Interviewer: The target is a SWIM-type domain-containing protein from a Candidatus Verstraetearchaeota archaeon.

Target sequence: MRDYSENVEVLLKVREELERAGDLKAKVKELERRFGTRIIKGYEAAIEGCVKKYKFMPSGRVVWIVVGKEREYLVYPLTYCHCEDFYLNVVIRGKVEGCYHIFAQMIADILKKYDEVVADDGSFFKFIKEWKKVIV

Starting nanobody, numbered sequentially along the chain: QVKLQESGGGLVQPGESLTLSCAVSVRISDFNSMGWYRQAPGKQREMVASIFRNGNTNYLDSVKGRFTVSRDNTKNTVKLQMNSLKPEDTAIYYCNAAELKGWTASQYWGQGTQVTVSS

Designer: Every structure and binding outcome here is a computer prediction, not a measurement.

Interviewer: The first candidate changes phenylalanine 52 to tyrosine and alanine 105 to tryptophan. What happens?

Designer: Phe52, in CDR2, rests against the target's Met57, Val118, Ala119 and Asp120, while Ala105, in CDR3, lies on its Tyr54. The pair is strongly disfavored by the calculation, and no reliable complex emerges. Either the added hydroxyl or the bulky indole could crowd the interface.

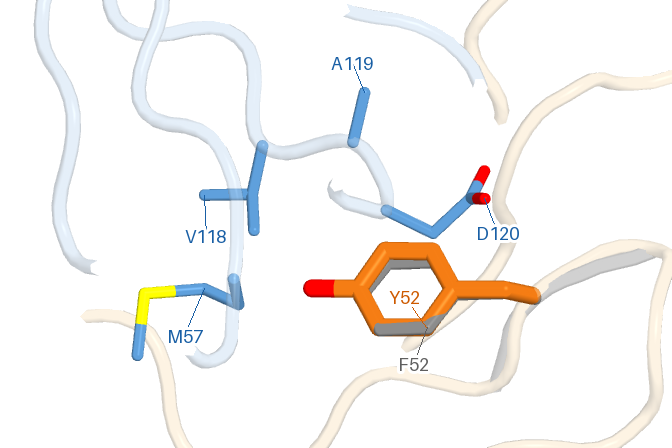
Phenylalanine 52 to tyrosine, overlaid on the earlier pose near target Met57, Val118, Ala119 and Asp120, with the old side chain gray, the new one orange and target residues blue. Here and below, any dashes link polar atoms that lie close in one sampled model; the text goes by what most predictions agree on, which may be fewer bonds.

Interviewer: What about alanine 98 to leucine on its own?

Designer: Ala98, in CDR3, only grazes the target's Val117. This candidate scores far below the starting design and has no dependable pose. Leucine should suit a valine neighbor, so the contacts don't explain the result in this sequence.

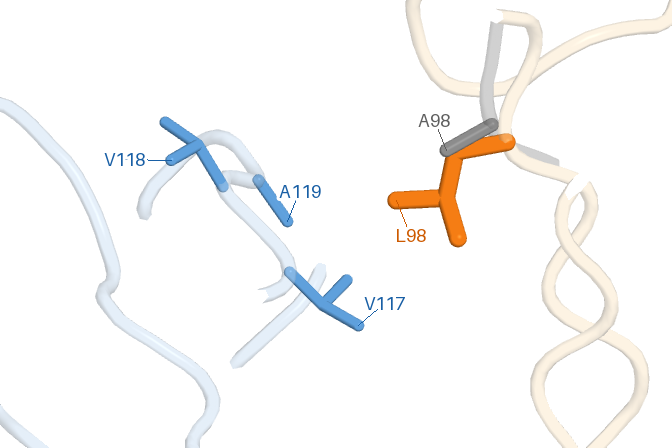
Alanine 98 to leucine, beside target Val117, Val118 and Ala119.

Interviewer: And serine 50 to methionine with phenylalanine 52 to tyrosine?

Designer: Ser50, in CDR2, brushes the target's Val118, part of the patch under Phe52. The candidate is expected to be a much weaker binder than the start, and its placement is uncertain. Two enlarged side chains may be competing for little space.

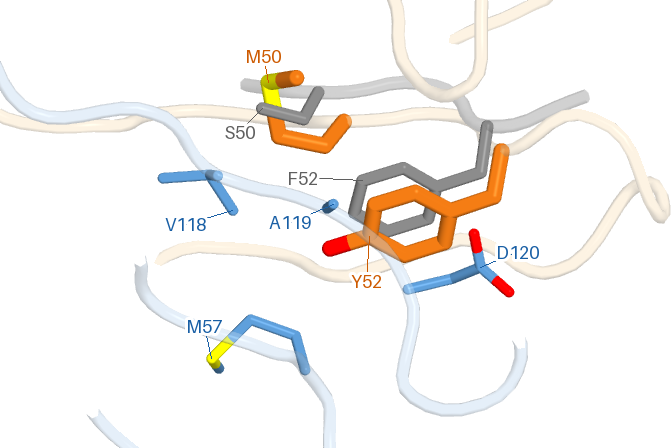
Serine 50 to methionine and phenylalanine 52 to tyrosine, with target Met57, Val118, Ala119 and Asp120.

Interviewer: How do serine 33 to leucine and tryptophan 103 to proline fare?

Designer: Ser33, in CDR1, hydrogen-bonds to the backbone of target Val118. Trp103, in CDR3, lies against the target's Glu130, Trp131 and Val134, and forms a backbone hydrogen bond with Trp131. The replacements are predicted to diminish binding sharply, leaving no trustworthy pose. Leucine lacks serine's hydroxyl, and proline constrains the loop and has no backbone NH, so either could be responsible.

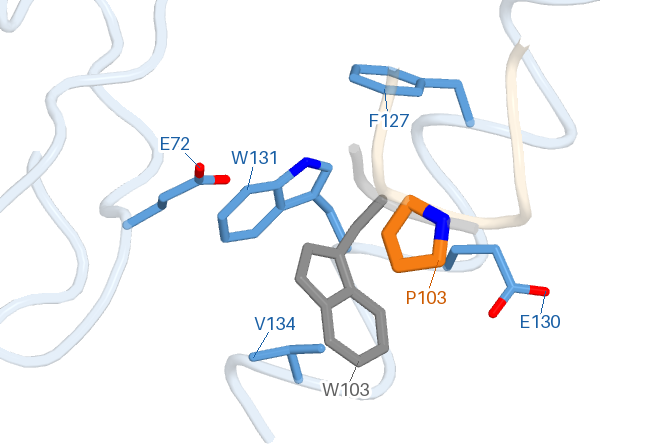
Tryptophan 103 to proline, overlaid on the earlier pose near target Glu130, Trp131 and Val134.

Interviewer: Suppose we pair phenylalanine 52 to tyrosine with glutamine 107 to methionine?

Designer: Phe52 covers the target's Met57 and residues 118 to 120, and Gln107, in CDR3, hydrogen-bonds to the backbone of its Glu116. This underperforms the start badly in silico, without a credible complex. Methionine gives up the amide that makes that bond. Tyr52 also appears in three poor candidates, which is suspicious, though it is never alone.

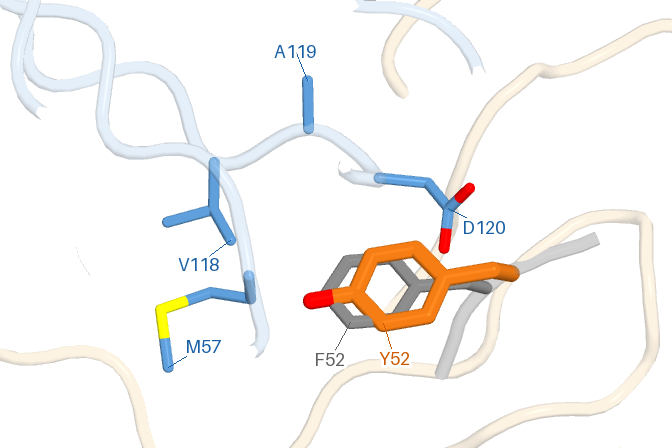
Phenylalanine 52 to tyrosine, with target Met57, Val118, Ala119 and Asp120.

Interviewer: What does threonine 104 to aspartate do?

Designer: Thr104, in CDR3, makes only glancing contact with the target's Tyr54, Glu72 and Phe127. The replacement scores far below the start. The new carboxylate sits close to Glu72, and repulsion between them is the likely cause. The binder's Ala105 gains a backbone hydrogen bond to target Lys52, but Trp103 loses its bond to target Trp131.

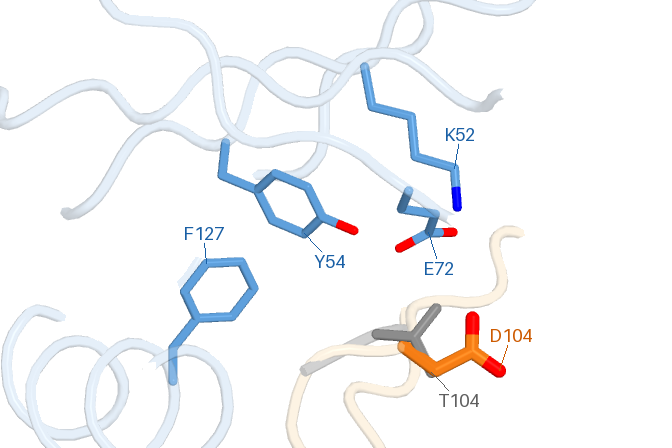
Threonine 104 to aspartate, among target Lys52, Tyr54, Glu72 and Phe127.

Interviewer: And phenylalanine 52 to lysine with glutamine 107 to leucine?

Designer: Phe52's patch includes the acidic target residue Asp120, and Gln107 holds the backbone of target Glu116. The calculation heavily disfavors this candidate and finds no convincing pose. Lysine might complement the aspartate, but it sacrifices a flat packing surface, while leucine's side chain cannot hydrogen-bond. Their effects can't be separated.

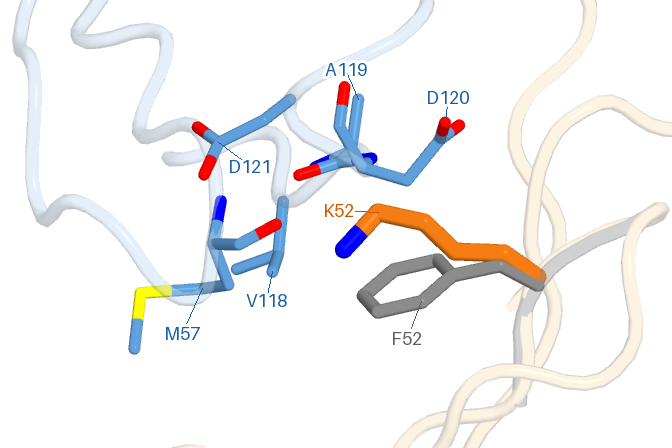
Phenylalanine 52 to lysine, overlaid on the earlier pose near target Met57, Val118, Ala119, Asp120 and Asp121.

Interviewer: What about arginine 53 to serine with glutamine 107 to asparagine?

Designer: Arg53, in CDR2, has no lasting contact with the target, while Gln107 has its bond to the Glu116 backbone. This candidate outperforms the start in silico and becomes the current lead. Ser53 makes no stable contact either. Asn107 keeps the backbone bond, adds a hydrogen bond to target Asp115, and nestles against Asp115 and Val117. The binder's Thr104 gains hydrogen bonds to target Lys52 and Glu72, and Ala105 reaches Val117, though Leu100 leaves Phe127. The shorter amide may fit this strand better, but Ser53 could contribute indirectly.

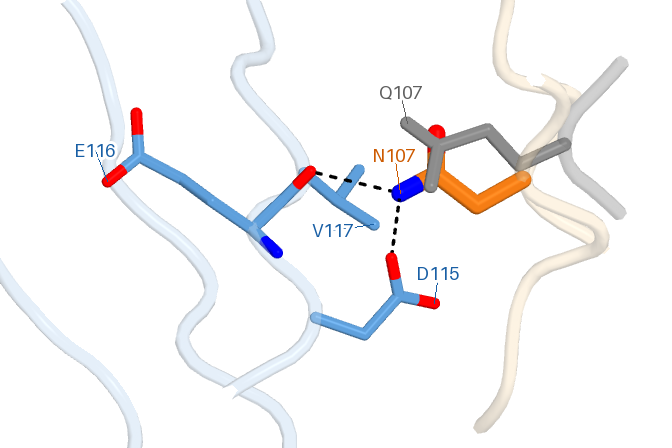
Glutamine 107 to asparagine, beside target Asp115, Glu116 and Val117.

Interviewer: From that lead, what follows from tryptophan 103 to isoleucine and asparagine 107 to aspartate?

Designer: Trp103 sits on the target's Glu130, Trp131 and Val134, and Asn107 bonds to its Asp115 and Glu116. The pair is predicted to diminish binding greatly, with no reliable pose. Aspartate would bring negative charge to two acidic residues, and branched isoleucine may sit poorly in the loop.

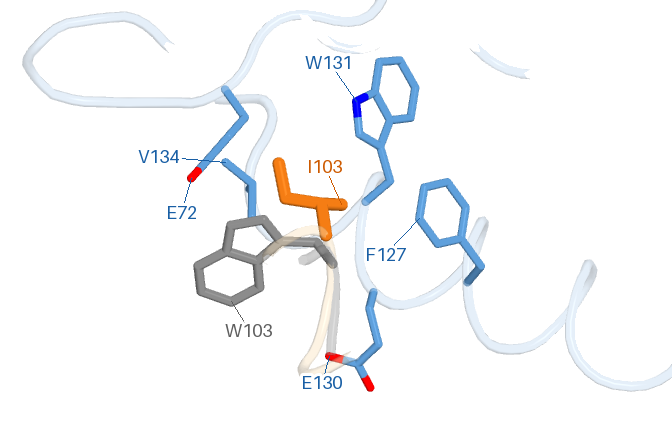
Tryptophan 103 to isoleucine, near target Phe127, Glu130, Trp131 and Val134.

Interviewer: How about asparagine 58 to tyrosine?

Designer: Asn58, in CDR2, leans on the target's Met57. The candidate scores about level with the current lead and isn't carried forward. Tyr58 touches both Met57 and Pro58 of the target, so there seems to be room for a ring, but little reward.

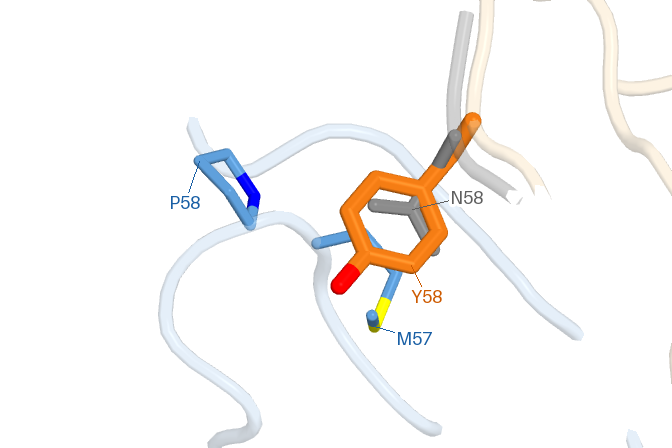
Asparagine 58 to tyrosine, beside target Met57 and Pro58.

Interviewer: And alanine 98 to leucine together with tryptophan 103 to tyrosine?

Designer: Ala98 just skims target Val117, and Trp103 occupies the site around target Trp131. This candidate is expected to be a stronger binder and becomes the current lead. Leu98 packs against the target's Tyr54 and Val117, while Tyr103 preserves tryptophan's contacts, including the backbone bond.

The framework adjusts too. Its Tyr37 trades a hydrogen bond to target Glu116 for one to the Val118 backbone, and meets Val117. Its Gln44 swaps packing against target Lys112 for a bond to the Tyr114 backbone. In CDR3, Thr104 loses its bond to target Lys52.

Leu98 plausibly fills a hydrophobic gap. Since it fares so poorly alone in the starting design, any benefit seems to depend on Tyr103, Ser53 or Asn107.

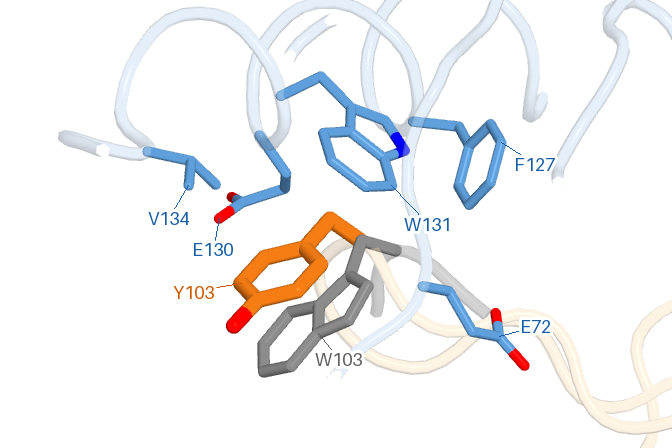
Tryptophan 103 to tyrosine, near target Phe127, Glu130, Trp131 and Val134.

Interviewer: What comes of glycine 102 to proline with tyrosine 103 to serine?

Designer: Gly102, in CDR3, lightly touches the target's Phe127 and Glu130, and Tyr103 contacts its Glu130, Trp131 and Val134. Predicted binding is essentially unchanged, so the current lead stays. Ser103 still meets Trp131 and Val134 but lacks the backbone bond, while Pro102 takes over contact with Glu130. Proline may be compensating, and a ring at 103 appears dispensable in this setting.

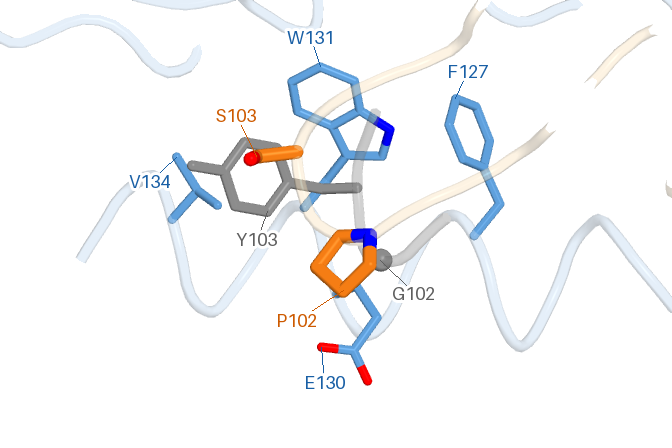
Glycine 102 to proline and tyrosine 103 to serine, with target Phe127, Glu130, Trp131 and Val134.

Interviewer: And leucine 100 to phenylalanine?

Designer: In the current lead, this CDR3 leucine touches the target's Phe56, Ser123 and Phe127. The replacement is predicted to boost binding and is carried forward. Phe100 retains all three contacts and adds target Ala119, although the binder's Asn107 loses a hydrogen bond it has in that lead with target Tyr54. The larger ring probably fills this aromatic pocket more completely, and as a lone replacement it can take the credit.

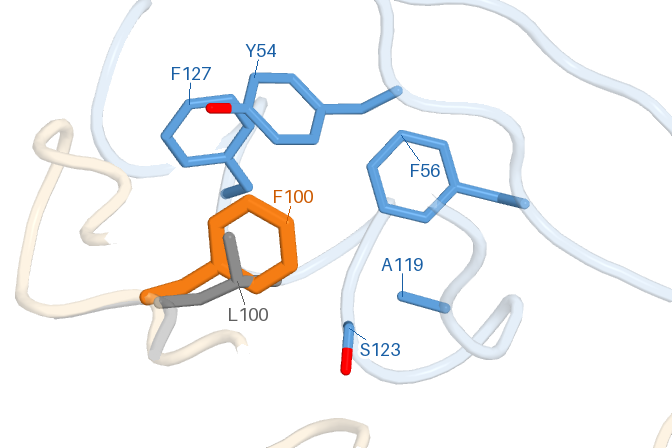
Leucine 100 to phenylalanine, among target Tyr54, Phe56, Ala119, Ser123 and Phe127.

Interviewer: What about alanine 105 to valine and asparagine 107 to threonine?

Designer: Ala105 lies against target Tyr54, and Asn107 now simply rests on target Val117. The candidate scores far below the current lead and yields no dependable complex. Both new residues branch close to the backbone, which might crowd the interface or distort CDR3.

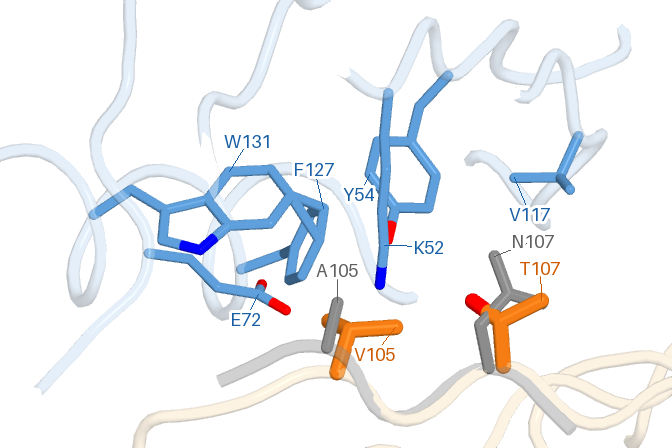
Alanine 105 to valine and asparagine 107 to threonine, near target Tyr54, Val117 and Phe127.

Interviewer: And phenylalanine 52 to tryptophan with asparagine 58 to alanine?

Designer: Here Phe52 covers the target's Val118, Ala119 and Asp120, and Asn58 touches its Met57. The pair underperforms by a wide margin in silico. The binder shifts position, neither new residue keeps a steady contact, and Phe100 loses target Ala119. Tryptophan may not fit where phenylalanine does, though losing Asn58 could also matter.

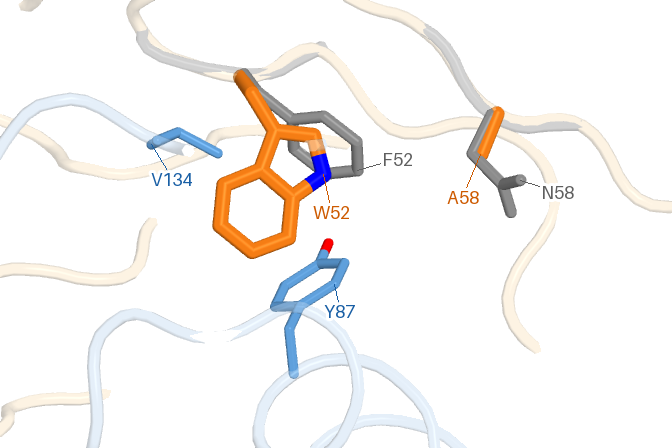
Phenylalanine 52 to tryptophan and asparagine 58 to alanine, with the earlier binder overlaid on the new pose and target Tyr87 and Val134 drawn.

Interviewer: Which design comes out best overall?

Designer: The one carrying Ser53, Leu98, Phe100, Tyr103 and Asn107. It scores far above the start, and its interface is predicted with confidence.

Final sequence: QVKLQESGGGLVQPGESLTLSCAVSVRISDFNSMGWYRQAPGKQREMVASIFSNGNTNYLDSVKGRFTVSRDNTKNTVKLQMNSLKPEDTAIYYCNALEFKGYTASNYWGQGTQVTVSS

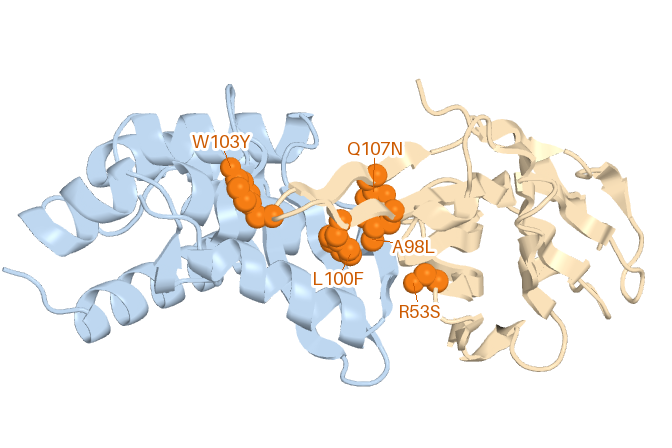
The final complex, with the target pale blue, the binder pale orange and the side chains that differ from the start as orange spheres.

Interviewer: So what does this target want from a binder?

Designer: The predictions favor hydrophobic packing along the target strand from Asp115 to Asp120 and on the aromatic residues nearby. That means phenylalanine at binder position 100 for the pocket lined by Phe56 and Phe127, and leucine at 98 against Tyr54 and Val117, provided the other retained replacements accompany it. Tyrosine at 103 suits the site around target Trp131, though serine is tolerated beside Pro102.

Polar groups secure the modelled interface. The binder's Ser33 and Tyr37 hydrogen-bond to the Val118 backbone, Asn32 to Ser123, and Gln44 to the backbone of Lys112 and Tyr114, while Arg45 forms a salt bridge with Asp115. Framework residues Met47 and Trp109 add packing along the strand.

The calculations also favor keeping phenylalanine at 52, alanine at 105 and a small neutral amide at 107, although the alternatives there all come paired with other replacements. They argue against aspartate at 104, next to target Glu72, and more tentatively at 107, next to target Asp115 and Glu116.